# Shaping a minibinder against an Arabidopsis fructosidase inhibitor

A methionine lies exposed on a helical face of cell wall / vacuolar inhibitor of fructosidase 2, from Arabidopsis thaliana. With a leucine and an alanine, it forms a nonpolar patch bordered by tyrosines and aspartates.

Target sequence: KSNTTTIIESTCKTTNYYKFCVSALKSDPRSPTADTKGLASIMVGVGMTNATSTANYIAGNLSATVKDTVLKKVLQDCSEKYALAADSLRLTIQDLDDEAYDYASMHVLAAQDYPNVCRNIFRRVKGLAYPVEIRRREASLRRICGVVSGILDRLVE

Starting binder, 65 residues: PRKRFTPEQRRAARQVVAALRRRRNNGDDVDADAVKAVVERKFGEVFGPDFDFRALLRFFKRVFA

This is the structural model for those sequences.
Amino acid sequence: KSNTTTIIESTCKTTNYYKFCVSALKSDPRSPTADTKGLASIMVGVGMTNATSTANYIAGNLSATVKDTVLKKVLQDCSEKYALAADSLRLTIQDLDDEAYDYASMHVLAAQDYPNVCRNIFRRVKGLAYPVEIRRREASLRRICGVVSGILDRLVE
Amino acid sequence: PRKRFTPEQRRAARQVVAALRRRRNNGDDVDADAVKAVVERKFGEVFGPDFDFRALLRFFKRVFA
Repeated sequence: KSNTTTIIESTCKTTNYYKFCVSALKSDPRSPTADTKGLASIMVGVGMTNATSTANYIAGNLSATVKDTVLKKVLQDCSEKYALAADSLRLTIQDLDDEAYDYASMHVLAAQDYPNVCRNIFRRVKGLAYPVEIRRREASLRRICGVVSGILDRLVE
Repeated sequence: PRKRFTPEQRRAARQVVAALRRRRNNGDDVDADAVKAVVERKFGEVFGPDFDFRALLRFFKRVFA
């Protein structure tokens, strides 16, 4: 196998999502020339796209089509949280560029927490169901952030 | 370049994150004063009273407050 395939596999071994990590990194055209920092940046990019798409989905597909003002407000708040997650991941890129890996790790943990904040907003409103698609997207972003955190653990050593 | 945290300091940072997340999950205020108190306590236990918390406080306030 290529040298790049070996670094992807060894990098992904430090994560709890080995198959997902390998698949995601192999599908990116930048991975063949990336070192571990580059692979982290690629995964952060996957997370940014996921968070941004989720924010847009909640705002455009859910909040915009709902008449119940309480549900609409909760959905708007959730959309804002996913936008903040995307921003935290953008700052993670800057931290990686600065080789400030401890700060990068904290920005990723913050990004991972914003979906949880959205779920808690729903939980606080009695009788309000947490949409299945939001729950799926929460799990997806949590997985991506978990992979990034695993890669960052390798960089801080 | 920024100095890397020791494993103990990294654990303290993760404890700050966990503490602030618990406050959010319980519905408690996570305002600037709460963030400051948690950061100073956890990092003061590890780094001592002379540690400059300013950059860390700015970071945690931006993210959690």

Every binding effect and structure described here is computed rather than measured.

That methionine is target Met106, and the binder covers it with Phe5 from its N-terminal loop and Phe59 and Phe60 from helix 3. Along helix 1, binder Val17 rests against target Leu109, while arginines pair with target Asp102, Asp153 and Asp113. Each candidate makes one replacement in the parent sequence, meaning the best design so far.

## 1. N26R

Computed binding goes up slightly with N26R. Binder Asn26, on helix 1, has no stable partner, and the arginine only brushes target Arg124. Its longer reach may help, but a glancing contact between like charges explains little. Arg26 is carried forward.

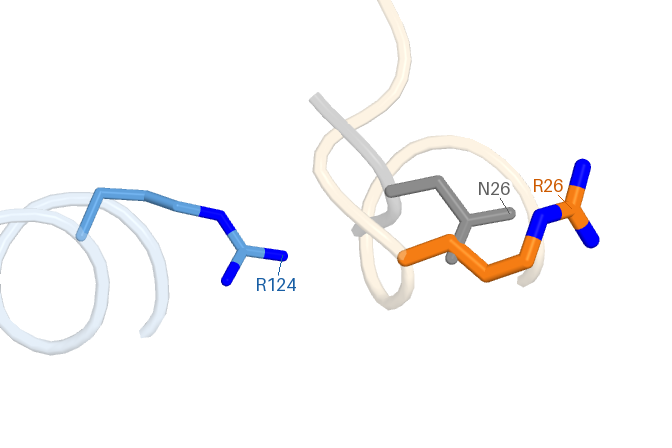
N26R beside target Arg124, with the old side chain in gray, the new one in orange and target residues in blue. These views use one predicted model apiece and draw its polar contacts as dashes; the text follows the consensus of the predictions, so the two can differ.

## 2. R14Y

The R14Y candidate is predicted to bind worse. Binder Arg14 forms a salt bridge from helix 1 to target Asp153, whereas tyrosine lies against Met106 and Leu109. The bridge between binder Arg10 and target Asp102 also goes, so the added nonpolar contact may not repay the wider disturbance. Arg14 stays.

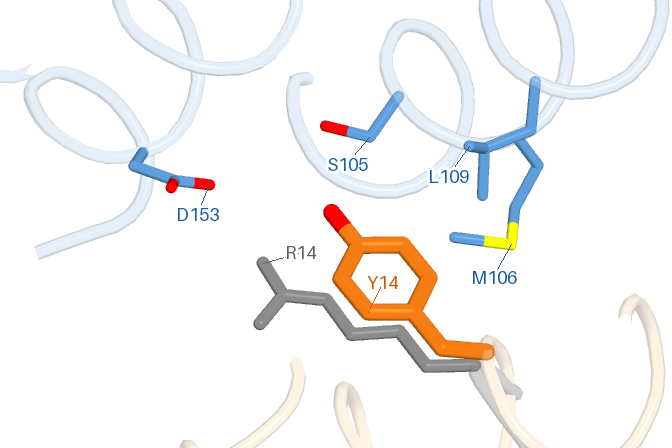
R14Y with target Ser105, Met106, Leu109 and Asp153.

## 3. R4W

R4W brings a large predicted loss. In the parent sequence, loop residue Arg4 donates a hydrogen bond to the backbone of target Val156. With tryptophan, the binder cannot be placed reliably. A rigid indole may be unable to stand in for the flexible arginine, which is retained.

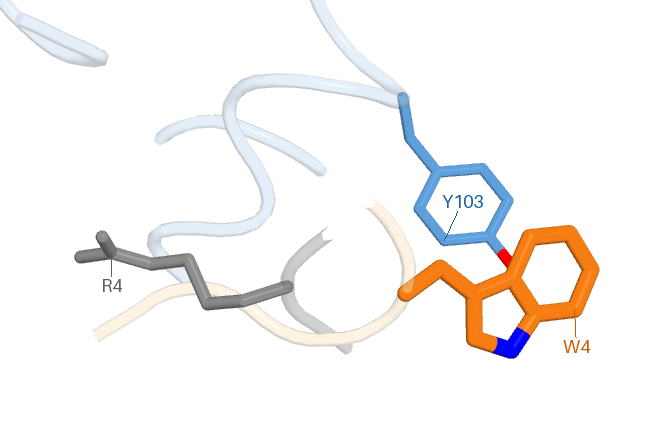
R4W near target Tyr103, with the old binder laid onto the new pose.

## 4. R24H

R24H is computed to be strongly unfavorable. Binder Arg24, on helix 1, pairs with target Asp113 and leans on Val117. The histidine candidate has no trustworthy bound arrangement, so I can only guess that its ring loses those contacts without finding good substitutes. The parent sequence stands.

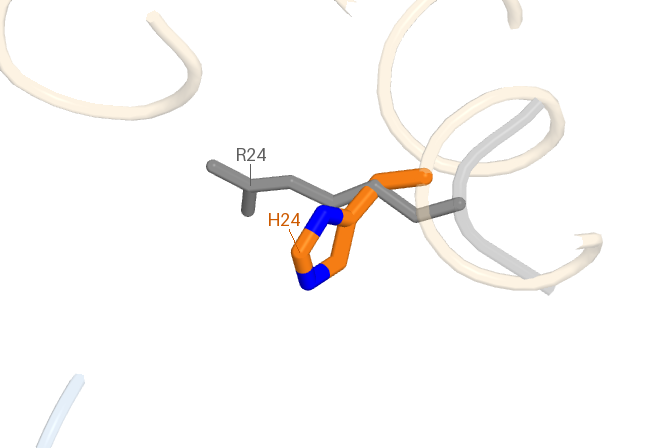
R24H with the old binder laid onto the new pose and no target residue close enough to draw.

## 5. A13F

With A13F, computed binding goes down. Binder Ala13, on helix 1, just grazes target Met106, and phenylalanine makes fuller contact. However, binder Arg14 loses its bridge to target Asp153, and binder Arg21 no longer lies against target Asp113. The ring probably shifts its neighbors to make room. Ala13 remains.

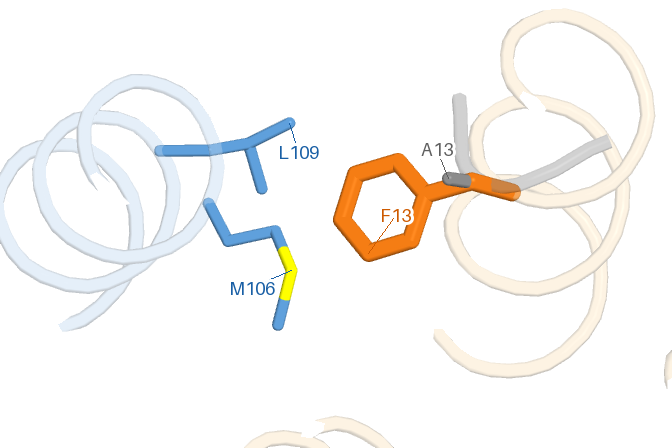
A13F with target Met106 and Leu109.

## 6. F64Y

F64Y gives a predicted loss. Near the binder's C-terminus, Phe64 skims target Asp113, and tyrosine adds only faint contacts with Leu109 and Ala110. A hydroxyl may be costly beside that nonpolar surface, although the contacts do not settle the cause. Despite a new salt bridge from binder Lys3 to target Asp98, the replacement is dropped.

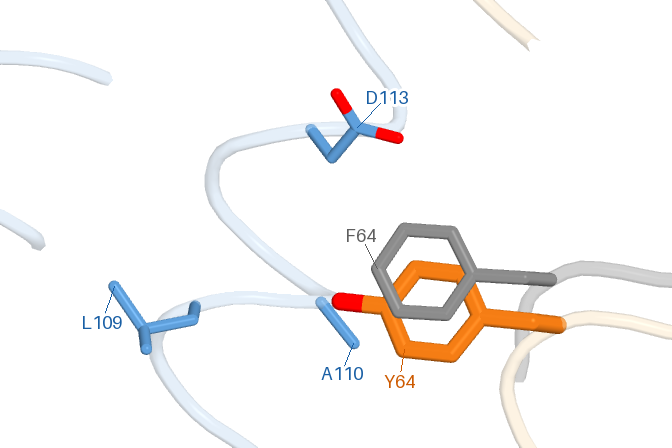
F64Y with target Leu109, Ala110 and Asp113.

## 7. R62Y

The binder is predicted to bind far worse with R62Y. In the parent sequence, Arg62 on helix 3 makes only light contact with target Leu91 and His107. With tyrosine, the binder's placement becomes uncertain. Such slight contacts do not explain so large an effect. Arg62 is kept.

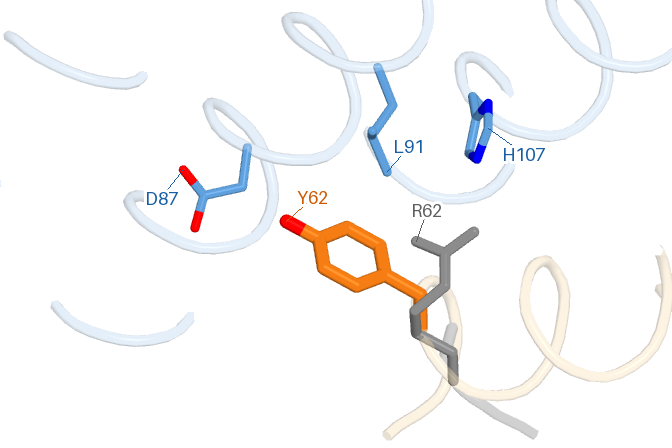
R62Y with target Asp87, Leu91 and His107.

## 8. V17L

V17L leaves computed binding essentially unchanged. Either side chain reaches from helix 1 to target Leu109, so leucine appears to do the same nonpolar job. Among other shifts, binder Arg14 loses its bridge to target Asp153, suggesting that this pair alone is not decisive. The parent sequence keeps Val17.

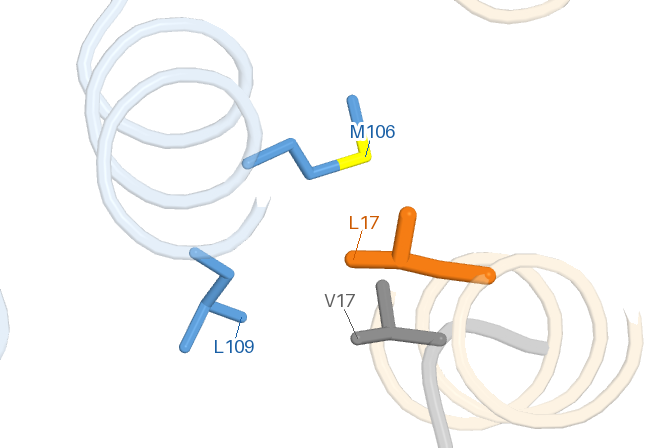
V17L with target Met106 and Leu109.

## 9. R24N

R24N produces a predicted gain. Binder Arg24 gives up target Asp113 and Val117, while asparagine hydrogen-bonds to target Asn120 and, through its backbone, to Arg124. Further along helix 1, binder Ala13 settles against target Met106. The compact amide, both donor and acceptor, seems to offer a geometry that neither arginine nor histidine matches. Asn24 joins Arg26 in the parent sequence.

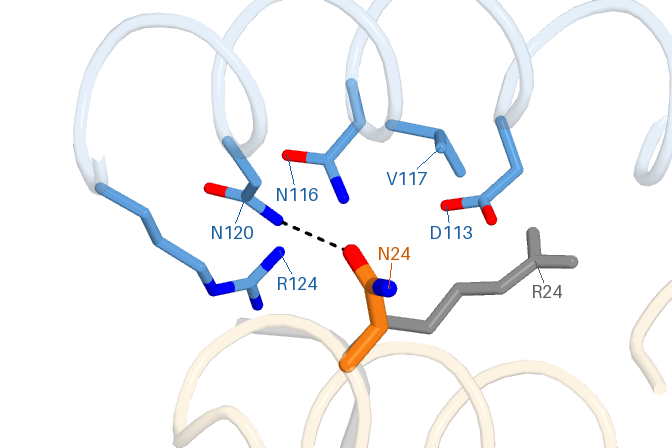
R24N with target Asp113, Asn116, Val117, Asn120 and Arg124.

## 10. V17I

Computed binding falls sharply with V17I. Isoleucine keeps valine's contact with target Leu109 and also reaches Met106, but binder Ala13 and Arg21 lose their packing against target Met106 and Asp113, respectively. Since leucine is tolerated, albeit in an earlier parent sequence, I suspect shape: extra bulk on a side chain branched next to the backbone has few ways to move aside. Val17 stays.

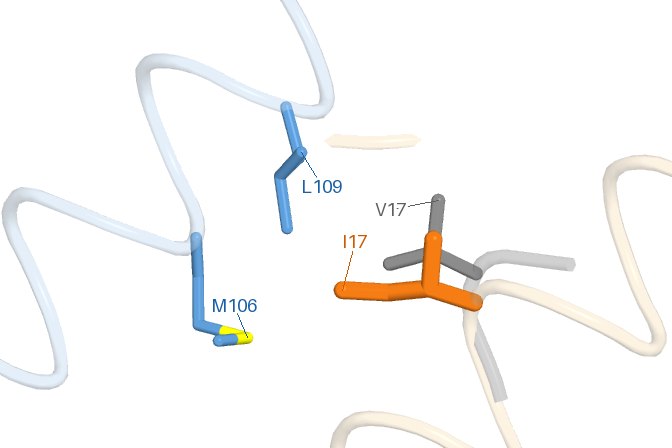
V17I with target Met106 and Leu109.

## 11. F5Y

F5Y is computed to be highly unfavorable. Binder loop residue Phe5 nestles against target Asp102 and Met106, and its backbone hydrogen-bonds to Asp102. The tyrosine candidate yields no dependable model of the complex. Perhaps this niche cannot accommodate a hydroxyl or satisfy its hydrogen bonds. Phe5 is retained.

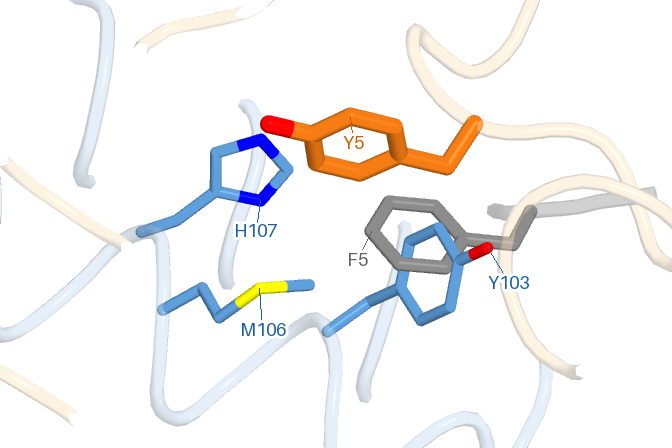
F5Y with target Tyr103, Met106 and His107, the old binder laid onto the new pose.

## 12. R2Y

The R2Y candidate is predicted to bind better. In the binder's N-terminal loop, Arg2 lies against target Ala100 and Tyr103, while tyrosine merely brushes Asp98. Elsewhere, binder Arg21 is no longer close to the like charge of target Arg119, and binder Arg62 loses a hydrogen bond to target His107. Reduced repulsion could contribute, but the tyrosine's own contacts do not explain the result. Tyr2 is carried forward.

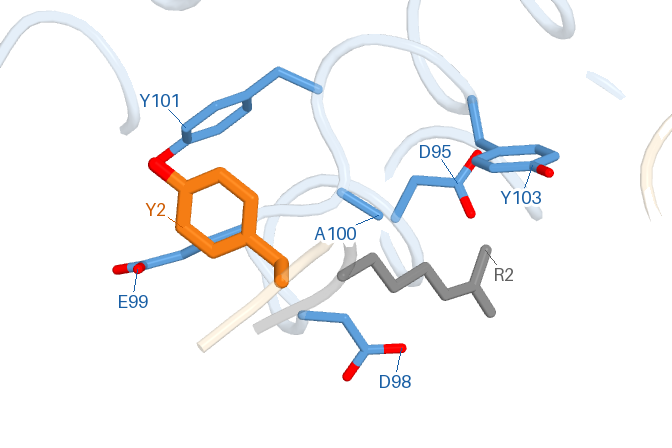
R2Y with target Asp95, Asp98, Glu99, Ala100, Tyr101 and Tyr103.

## 13. D29E

D29E lowers computed binding. Neither acid at this binder loop position holds a lasting contact with the target. Binder Arg10 gains a salt bridge to target Glu157, while binder Arg21 loses its packing against target Asp113. The effect is presumably indirect, and Asp29 remains.

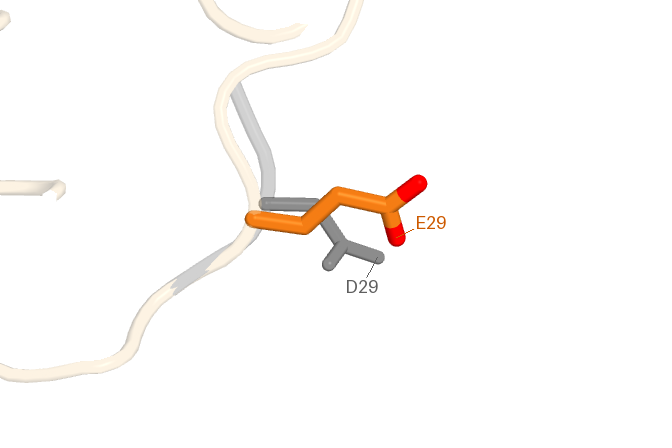
D29E, with no target residue close enough to draw.

## 14. N24R

Restoring arginine with N24R causes a large predicted loss. Binder Arg24 regains target Asp113 and Val117 and keeps the backbone bond to Arg124, but the hydrogen bond to Asn120 disappears. Binder Arg21 also ends up near target Arg119 and Arg142. The missing bond and crowded positive charges plausibly outweigh the recovered salt bridge. Asn24 stays.

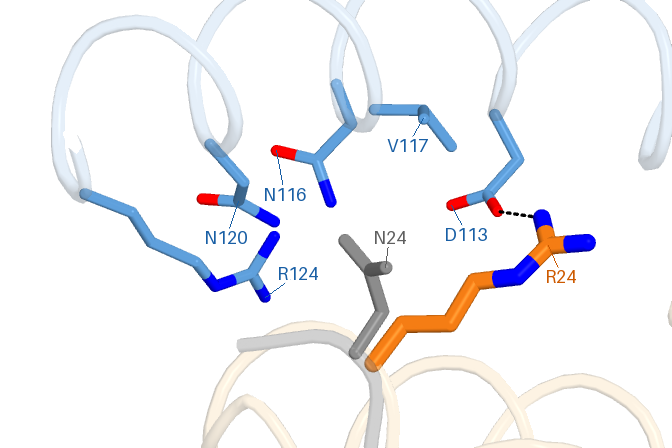
N24R with target Asp113, Asn116, Val117, Asn120 and Arg124.

## The final design and what the target wants

The best design carries R2Y+R24N+N26R and is predicted to bind far better than the start, with moderate confidence in the modelled interface.

Final sequence: PYKRFTPEQRRAARQVVAALRRRNNRGDDVDADAVKAVVERKFGEVFGPDFDFRALLRFFKRVFA

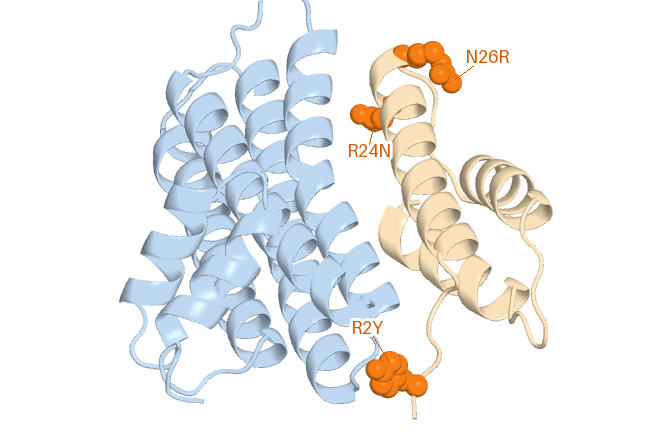
The final complex, with the target in pale blue, the binder in pale orange and side chains that differ from the start as orange spheres.

The predictions favor a closely fitted nonpolar center: binder Phe5, Phe59 and Phe60 around target Met106, a small Ala13 beside it, valine or leucine at binder position 17 against target Leu109, and binder Phe64 on target Ala110. They disfavor tyrosine at binder positions 5 and 64, phenylalanine at 13 and isoleucine at 17.

Around that center, they favor arginine over the aromatics tried at binder positions 4, 14 and 62, but tyrosine over arginine at position 2. Binder Arg10 and Arg14 complement target Asp102 and Asp153, although Arg10, like Phe59 and Phe60, is never varied.

Toward target Asn116 and Asn120, the modelled interface uses short neutral amides, binder Asn24 and Asn25, with a slight predicted benefit from Arg26 nearby. At binder position 24, the predictions favor asparagine and argue against both histidine and arginine, even though arginine offers a salt bridge.